Nanobody design against octanoyltransferase

The target is octanoyltransferase from Prochlorococcus marinus: MVNRTAIIKQPDNISCFNDVYKLQKEYQEALILDNSNPDFIWIGEHQLCYTLGRGSNYDNLLFSLNDEKYDVFKIDRGGEVTCHMPGQLVTYLILDLKNFNKDLNWYLRKIEKIIIKILGNFNIDCHLKKGFTGVWIENKKIASIGIGCRRWITINGFSINFNCELENFNKIVPCGIENCLMANMIDYNKNLNIKEVKKIVKKIIQEEFNFDFVSK

The starting nanobody, numbered sequentially rather than by an antibody scheme: QLQLVESGGGLVQAGGSLRLSCTASGRIYEMGWFRQGPGKEREFVASIRWSDGITYYADSVKGRFTISRDNAKNTLYLQMNSLKSEDTAVYYCAKILVYFLGGPPRDDEDFHVWGKGTRVTVSS

In silico complex, binder last:
């Protein structure tokens, strides 16, 4: 059985959203130009920021754009308003789906499965909620999914709330869902540390896609 | 407060020069100039990214107009040389309140704060 090579980066420090977005685009463009380039996985955290797509409704941001304590990034694609912050574990996957399955529904289901397996490893029994994106525990969202794709090369990925300041989510109306309650992993398993979670994220991604990881 | 204060418009002979200025308050990621001629839609003229000074120009003004900024004064400038009658317009200063990571912002919907405009009339 032939495994596909993927580059993985797992910085310990909080990373600038702009720098990592640029890095994602570089790997995506490389795969578009030449399929022999490796897939790319990034696992880390960002400083507090809010992101929205080019055609997004600014009314889903519940603060003034002129308020300098909020960093807002507009990205060159459609997408939901979302929030990143310390304590949210973000996983970006830049994959050539032509090597797996040219099917975005299959890819979304795979990401959902991966998140459920990650949380299950920590005895957090979660589920999908019909009609809503992401992964849920009780009536609260614990993980968010935001995938993109160009010429079958994916970008972005998913986030899992580990120990976030959840009040930051109150500054947005995600997916037009008023009063969407958010959850943290630490509230359901207090003995975790984020490094253990990062190891399991890497392990499950490696297993689900049959990757040989290389560090650069 | 969000304020853009324009100045420098006026009447000038064809072939002449004018310098527009625009003083801004608050955070600046990128600023630019738009113009609206008689009976025309508002159109992009030029923009400058505040962090590194990278500029972009509409083809119709390239080589004749120069956009610049003074970071210390939060002031945007447009030096307009070799003016033509088709440059007659109301010129608007505008700024962006978010960080764009895709392509350069060039449409008026990409700019969030607008000045009231300053009239430039180029006589023949």
């Amino acid at each position: 059985m032939v495994n596909r090579t993927a580059i993985i980066k797992q910085p310990d420090n909080i990373s600038c959203f702009n720098d990592v977005y640029k890095l994602q685009k570089e790997y995506q463009e490389a795969l578009i130009l030449d399929n022999s380039n490796p897939d790319f996985i990034w696992i880390g955290e960002h400083q507090l920021c809010y992101t929205l797509g080019r055609g997004s409704n600014y009314d889903n941001l519940l603060f003034s754009l002129n308020d300098e304590k909020y960093d807002v990034f507009k990205i060159d694609r459609g997408g939901e308003v979302t929030c990143h912050m310390p304590g949210q574990l973000v996983t970006y996957l830049i994959l050539d789906l032509k090597n797996f399955n040219k099917d975005l529904n299959w890819y979304l289901r795979k990401i959902e499965k991966i998140i459920i397996k990650i949380l299950g490893n920590f005895n957090i029994d979660c589920h999908l909620k019909k009609g809503f994106t992401g992964v849920w525990i009780e009536n609260k969202k614990i993980a968010s999914i935001g995938i993109g794709c160009r010429r079958w090369i994916t970008i972005n990925g998913f986030s899992i709330n580990f120990n976030c300041e959840l009040e930051n989510f109150n500054k947005i109306v995600p997916c037009g869902i008023e009063n969407c309650l958010m959850a943290n992993m630490i509230d359901y398993n207090k003995n975790l540390n984020i490094k253990e979670v990062k190891k399991i994220v890497k392990k499950i991604i490696q297993e689900e896609f049959n990757f040989d990881f290389v560090s650069k | 407060q969000l304020q853009l204060v324009e100045s420098g418009g006026g009447l000038v002979q064809a072939g002449g020069s004018l310098r527009l200025s625009c003083t801004a308050s608050g955070r600046i990621y990128e600023m630019g100039w738009f113009r609206q001629g008689p009976g025309k839609e508002r159109e992009f003229v030029a923009s400058i990214r505040w962090s590194d000074g990278i500029t972009y120009y509409a083809d119709s003004v390239k080589g004749r107009f120069t956009i610049s900024r003074d970071n210390a004064k939060n002031t945007l400038y447009l030096q307009m040389n070799s003016l033509k009658s088709e440059d007659t317009a109301v010129y608007y200063c505008a700024k962006i309140l978010v960080y764009f990571l895709g392509g350069p912002p060039r449409d008026d919907e990409d700019f969030h704060v607008w000045g009231k405009g300053t009239r430039v009339t180029v006589s023949s």

All structures and outcomes described here come from computation, and none has been measured in an experiment.

Round 1. The nanobody receives R27Y in its first binding loop (CDR1), with D110E and H112Y in its third (CDR3). The starting design cannot be placed reliably on the target, so the old residues have no assignable contacts. Predicted binding stays equally poor. The variant's placement is just as uncertain, and the starting design remains the incumbent, the best design so far.

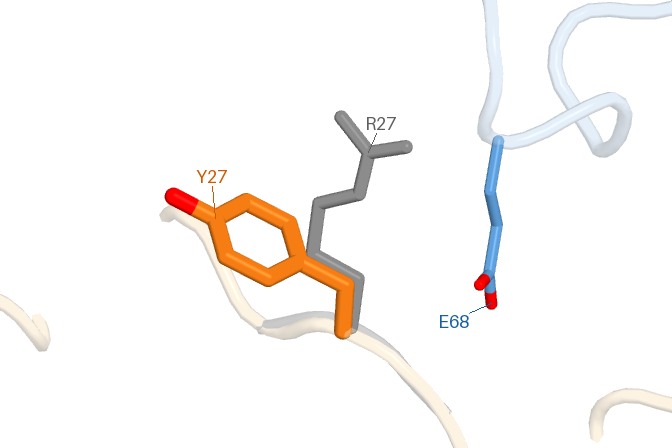
R27Y near target E68, with the old binder laid onto the new pose; in close-ups the old side chain is gray, the new one orange and target residues blue. Only one of the repeated predictions is pictured each time, with dashes for its possible hydrogen bonds; the discussion ignores those that don't recur across predictions.

Round 2. V98L enlarges a hydrophobic CDR3 side chain that has no defined partner. The computed outcome is no better and no worse. Leucine leaves the binding mode unresolved and is not carried forward.

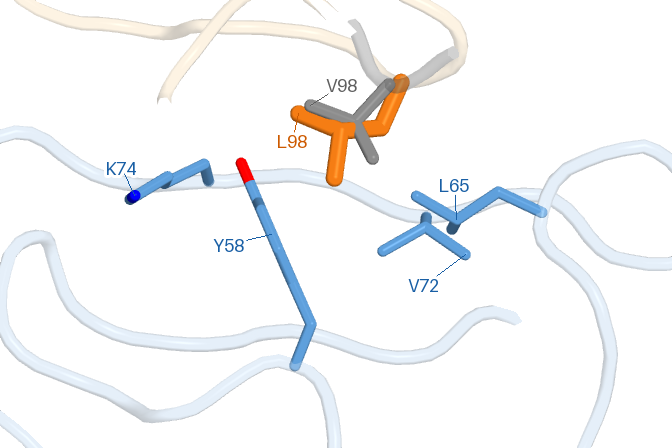
V98L with target Y58, L65, V72 and K74.

Round 3. V98E gives the same position, still without assignable contacts, a negative charge. Again predicted affinity does not move, and the incumbent stands. With no reliable complex before or after, this says little about what position 98 prefers.

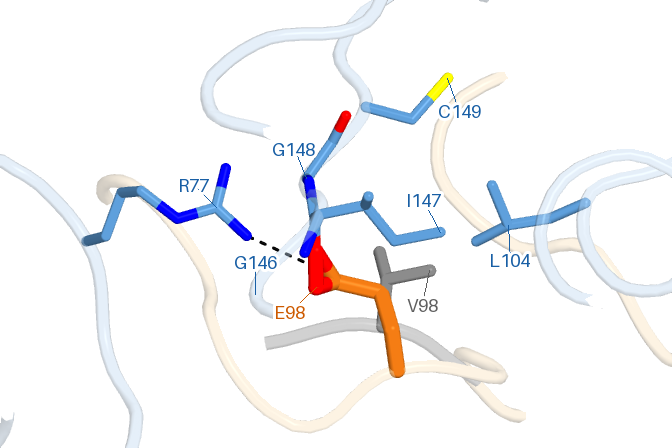
V98E with target R77, L104 and G146 to C149, the old binder laid onto the new pose.

Round 4. G102V and D108E alter two CDR3 residues that have no established contacts. Predicted affinity rises, and this variant becomes the incumbent. The nanobody now takes a defined position, with V102 against target loop residues R54, I75 and D76, while E108 makes no consistent contact. Valine adds nonpolar surface and restricts a backbone that glycine leaves flexible, making it the likelier cause, although neither change is tested alone.

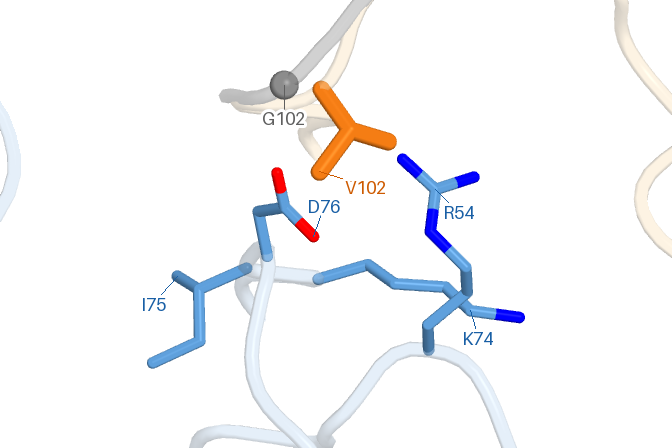
G102V with target R54, K74, I75 and D76.

Round 5. F100W enlarges a CDR3 aromatic ring that rests against target K74. The design is predicted to bind more tightly, and the change is kept. W100 stays on K74, which binder V102 now also touches, and binder H112 gains a hydrogen bond to target Y58. Binder L97, V98 and L101 lose contact with target N66, Y58 and F17, respectively. The broader indole may cover the lysine's long side chain better, though the surrounding shifts could also contribute.

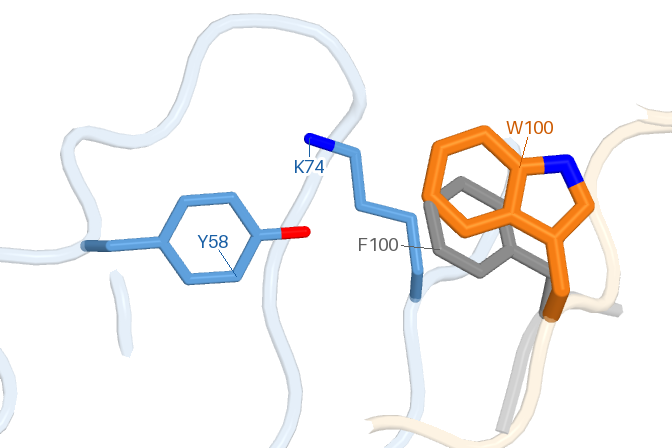
F100W with target Y58 and K74.

Round 6. E30Q neutralizes a CDR1 residue with no lasting target contact, and W100F returns the ring on target K74 to phenylalanine. The pair is computed to be unfavorable and is dropped. F100 still meets K74, and Q30 has no partner. Binder Y99 and L101 gain contacts with target V72 and F73, but binder H112 leaves target Y58, and binder R49 approaches the like-charged target K22. The result fits the preference for tryptophan in round 5, without excluding a cost from E30Q.

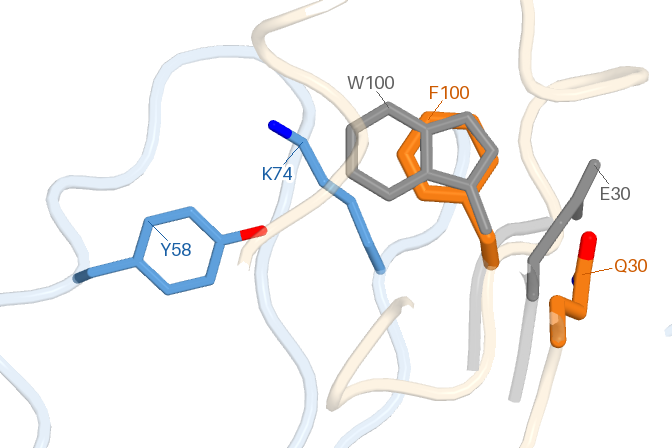
W100F and E30Q with target Y58 and K74.

Round 7. R27Y, W100T and L101F are made together. R27 forms a salt bridge with target D71 and hydrogen bonds with target E68 and Y70, and W100 lies on target K74. L101 touches target Y21 and I75 and pairs its backbone with that of K74. Predicted affinity falls steeply, so the incumbent stays. No reliable complex remains. Losing the salt bridge, removing the indole or crowding the leucine's site could each be responsible.

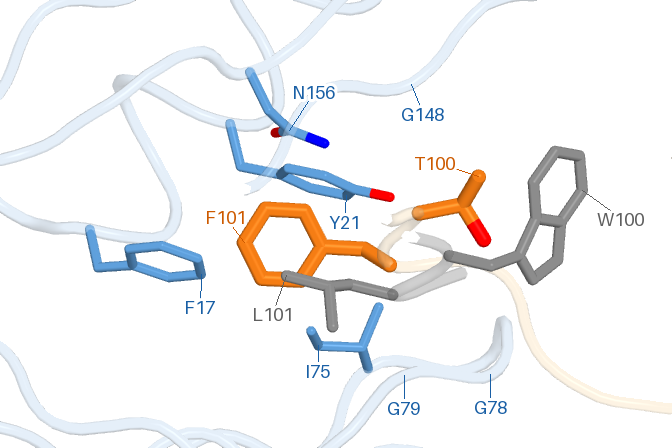
L101F and W100T near target residues including F17, Y21 and I75, the old binder laid onto the new pose.

Round 8. The changes are L97P, V98G and V102L, all in CDR3. L97 contacts target L65, V98 contacts target L65 and V72, and V102 sits against target R54 and K74 to D76. The combination is predicted to be severely damaging and is discarded. The nanobody no longer has a dependable position. Proline and glycine both tend to destabilize an extended strand, and glycine also removes hydrophobic contact, but the larger residue at 102 may share the blame.

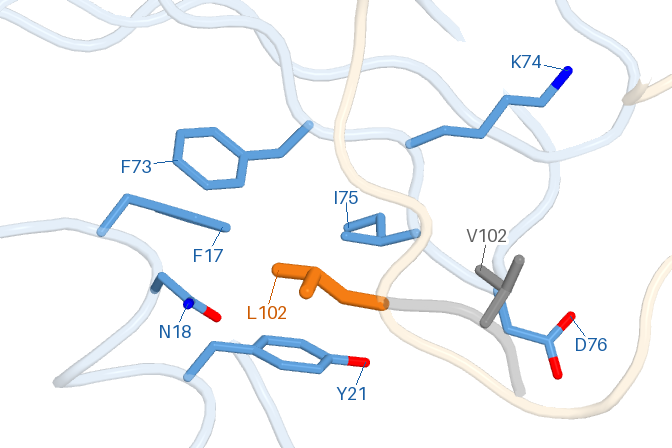
V102L with target F17, N18, Y21 and F73 to D76.

Round 9. R27W replaces the arginine that engages target E68, Y70 and D71, while H112M replaces a histidine that hydrogen bonds to target Y58 and touches target L65. This variant is predicted to bind far more weakly and is not kept. Its placement becomes uncertain. Tryptophan cannot form the salt bridge and methionine is a poor hydrogen bond partner, so either loss, or both, may explain the fall.

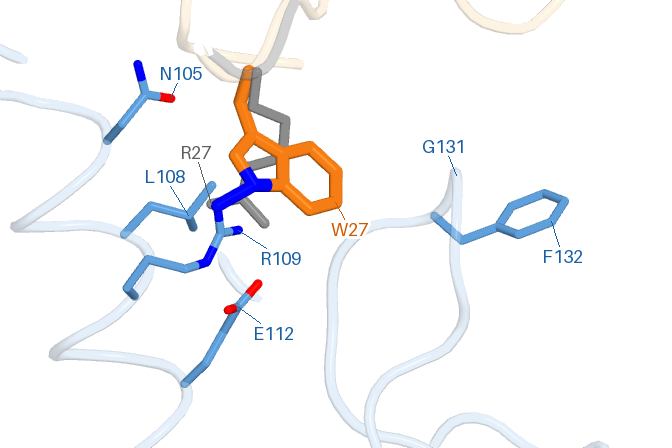
R27W near target residues including N105, R109 and F132, the old binder laid onto the new pose.

Round 10. R49E reverses the charge of a CDR2 residue that has no persistent target contact. Predicted affinity falls slightly, and arginine is retained. E49 finds no partner either, and the only gain is between binder L101 and target F73. The contacts do not explain the small decline.

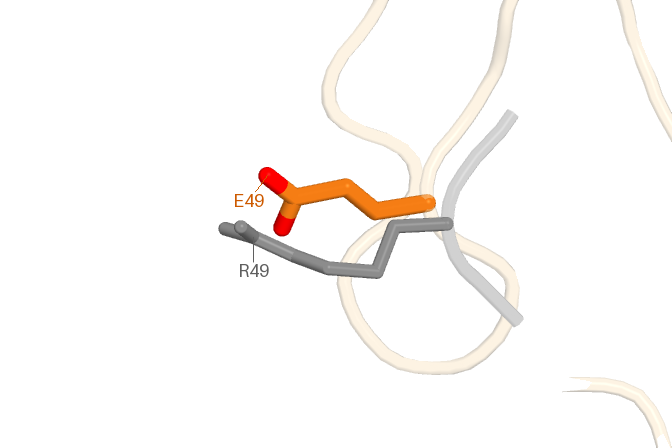
R49E, with no target residue close enough to be drawn.

Round 11. G26R puts a long, charged side chain on a CDR1 residue that only grazes target E68, and H112Y enlarges the ring that meets target Y58 and L65. Together they are computed to be strongly unfavorable, leaving the incumbent in place. The complex can no longer be modelled with confidence. Glycine may allow a loop shape that positions binder R27, or tyrosine may be too large for the histidine's site.

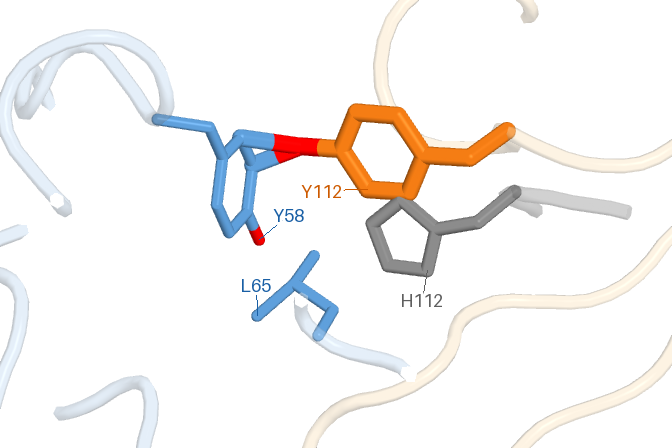
H112Y with target Y58 and L65.

Round 12. E30I and R106P remove charges from CDR1 and CDR3, at positions without stable target contacts. The pair is predicted to be slightly advantageous and joins the incumbent. Neither new residue engages the target. Elsewhere, binder L97 gains target N66, binder L101 gains target F73, and the hydrogen bond to target Y58 passes from binder H112 to D110. A small adjustment of loop shape is plausible, but cannot be assigned to either change.

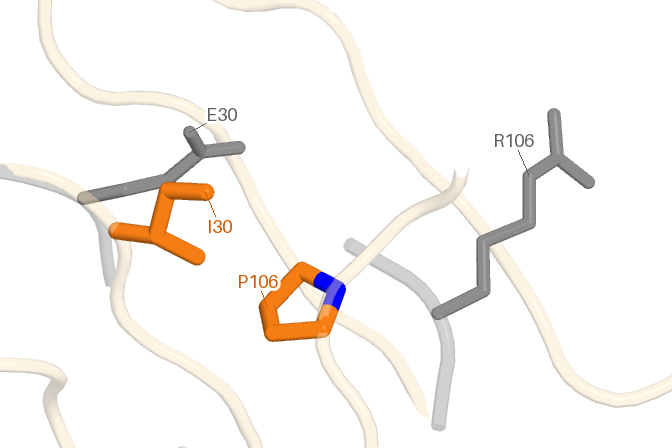
E30I and R106P, with no target residue within drawing distance.

Round 13. W100F, V102F and P106R are combined. W100 rests on target K74, V102 now touches target K74, I75 and D76, and P106 has no regular partner. Predicted affinity falls, and none of the three is kept. F100 holds on to K74, F102 adds target R54, and R106 stays unengaged. Binder V98 gains target Y58, F73 and K74, while binder Y99 loses target D71. Added contacts thus need not improve a design. Losing tryptophan is a likely cost, given rounds 5 and 6, though the other changes may matter too.

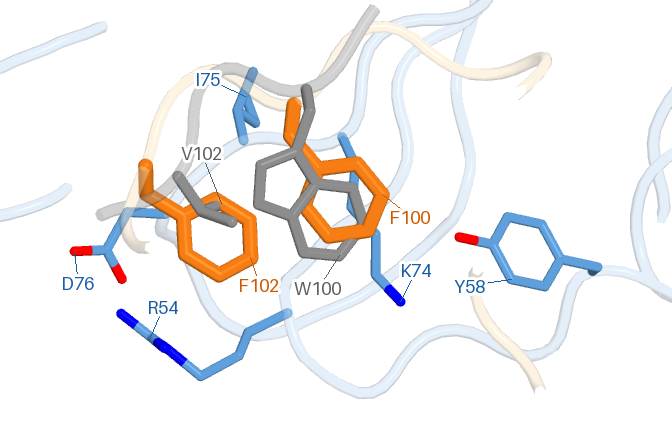
V102F and W100F with target R54, Y58, K74, I75 and D76.

Round 14. D52E in CDR2 accompanies P104S and F111Y in CDR3, all at positions lacking sustained target contact. The result is computed to be favorable, and all three are carried forward. The new residues also make no steady contacts, so the interface offers no direct explanation. An effect on loop conformation is possible.

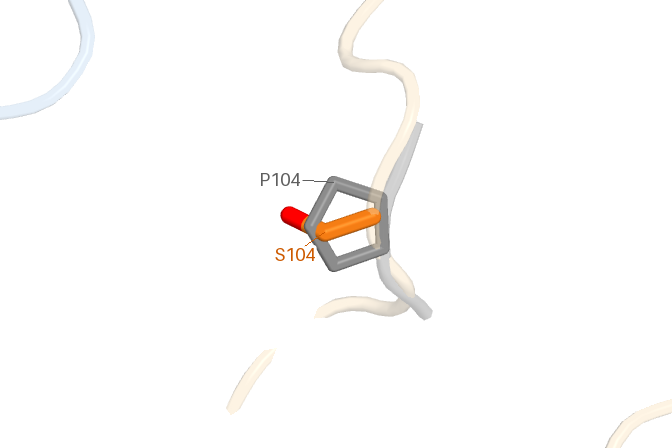
P104S, with no target residue near enough to show.

Round 15. E109V exchanges an acidic CDR3 residue, with no consistent target partner, for a small branched hydrophobe. Predicted affinity rises, making this the incumbent. V109 has no regular partner either. The benefit belongs to this single change, but its cause is unclear: valine might steady the loop, or reduce long-range repulsion from a site rich in acidic residues.

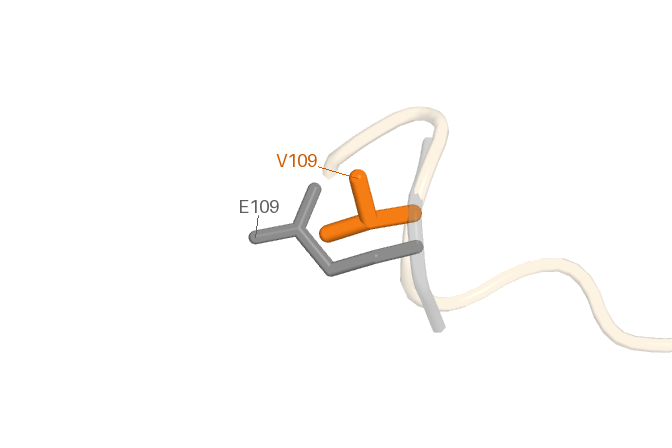
E109V, with no target residue close enough to appear.

The best design overall is that of round 15: QLQLVESGGGLVQAGGSLRLSCTASGRIYIMGWFRQGPGKEREFVASIRWSEGITYYADSVKGRFTISRDNAKNTLYLQMNSLKSEDTAVYYCAKILVYWLVGSPPDEVDYHVWGKGTRVTVSS

It carries E30I, D52E, F100W, G102V, P104S, R106P, D108E, E109V and F111Y. It is predicted to bind far more tightly than the starting design, although confidence in the modelled interface is only moderate.

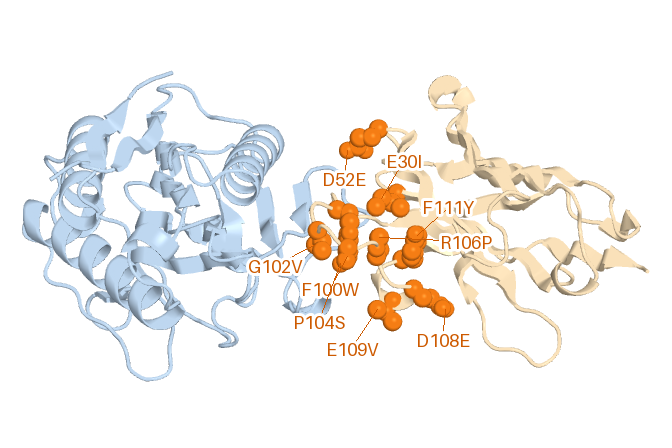
The final complex, with the target pale blue, the binder pale orange and side chains that differ from the start as orange spheres.

The predictions favor a binder whose CDR3 runs along the target strand from D71 to K74. The backbone of binder Y99 pairs with target V72 and K74, that of L101 pairs with target K74, and that of G103 hydrogen bonds to target D76. Nonpolar and aromatic side chains flank this pairing. Binder L97 and V98 together cover target Y58, L65, N66 and V72, while Y99 meets target F73 and hydrogen bonds to target N18. Binder L101 sits among target F17, Y21, F73 and I75. Tryptophan is favored over phenylalanine at binder position 100, against target K74, and valine is the best supported choice at 102.

Around this core, the modelled interface uses a positive side chain at binder position 27 for target D71, with hydrogen bonds to target E68 and Y70. Binder D110 offers a hydrogen bond acceptor to target Y58, the compact ring of H112 lies against target Y58 and L65, and L2 touches target N66.

The predictions disfavor variants with aromatic residues at binder position 27, proline and glycine at 97 and 98, a smaller residue at 100, bulkier ones at 101 or 102, or replacements for G26 and H112. Apart from the preference at 100, these warnings rest on combined changes. Positions without direct contacts, such as 109, appear to be the safer places to seek further predicted gains.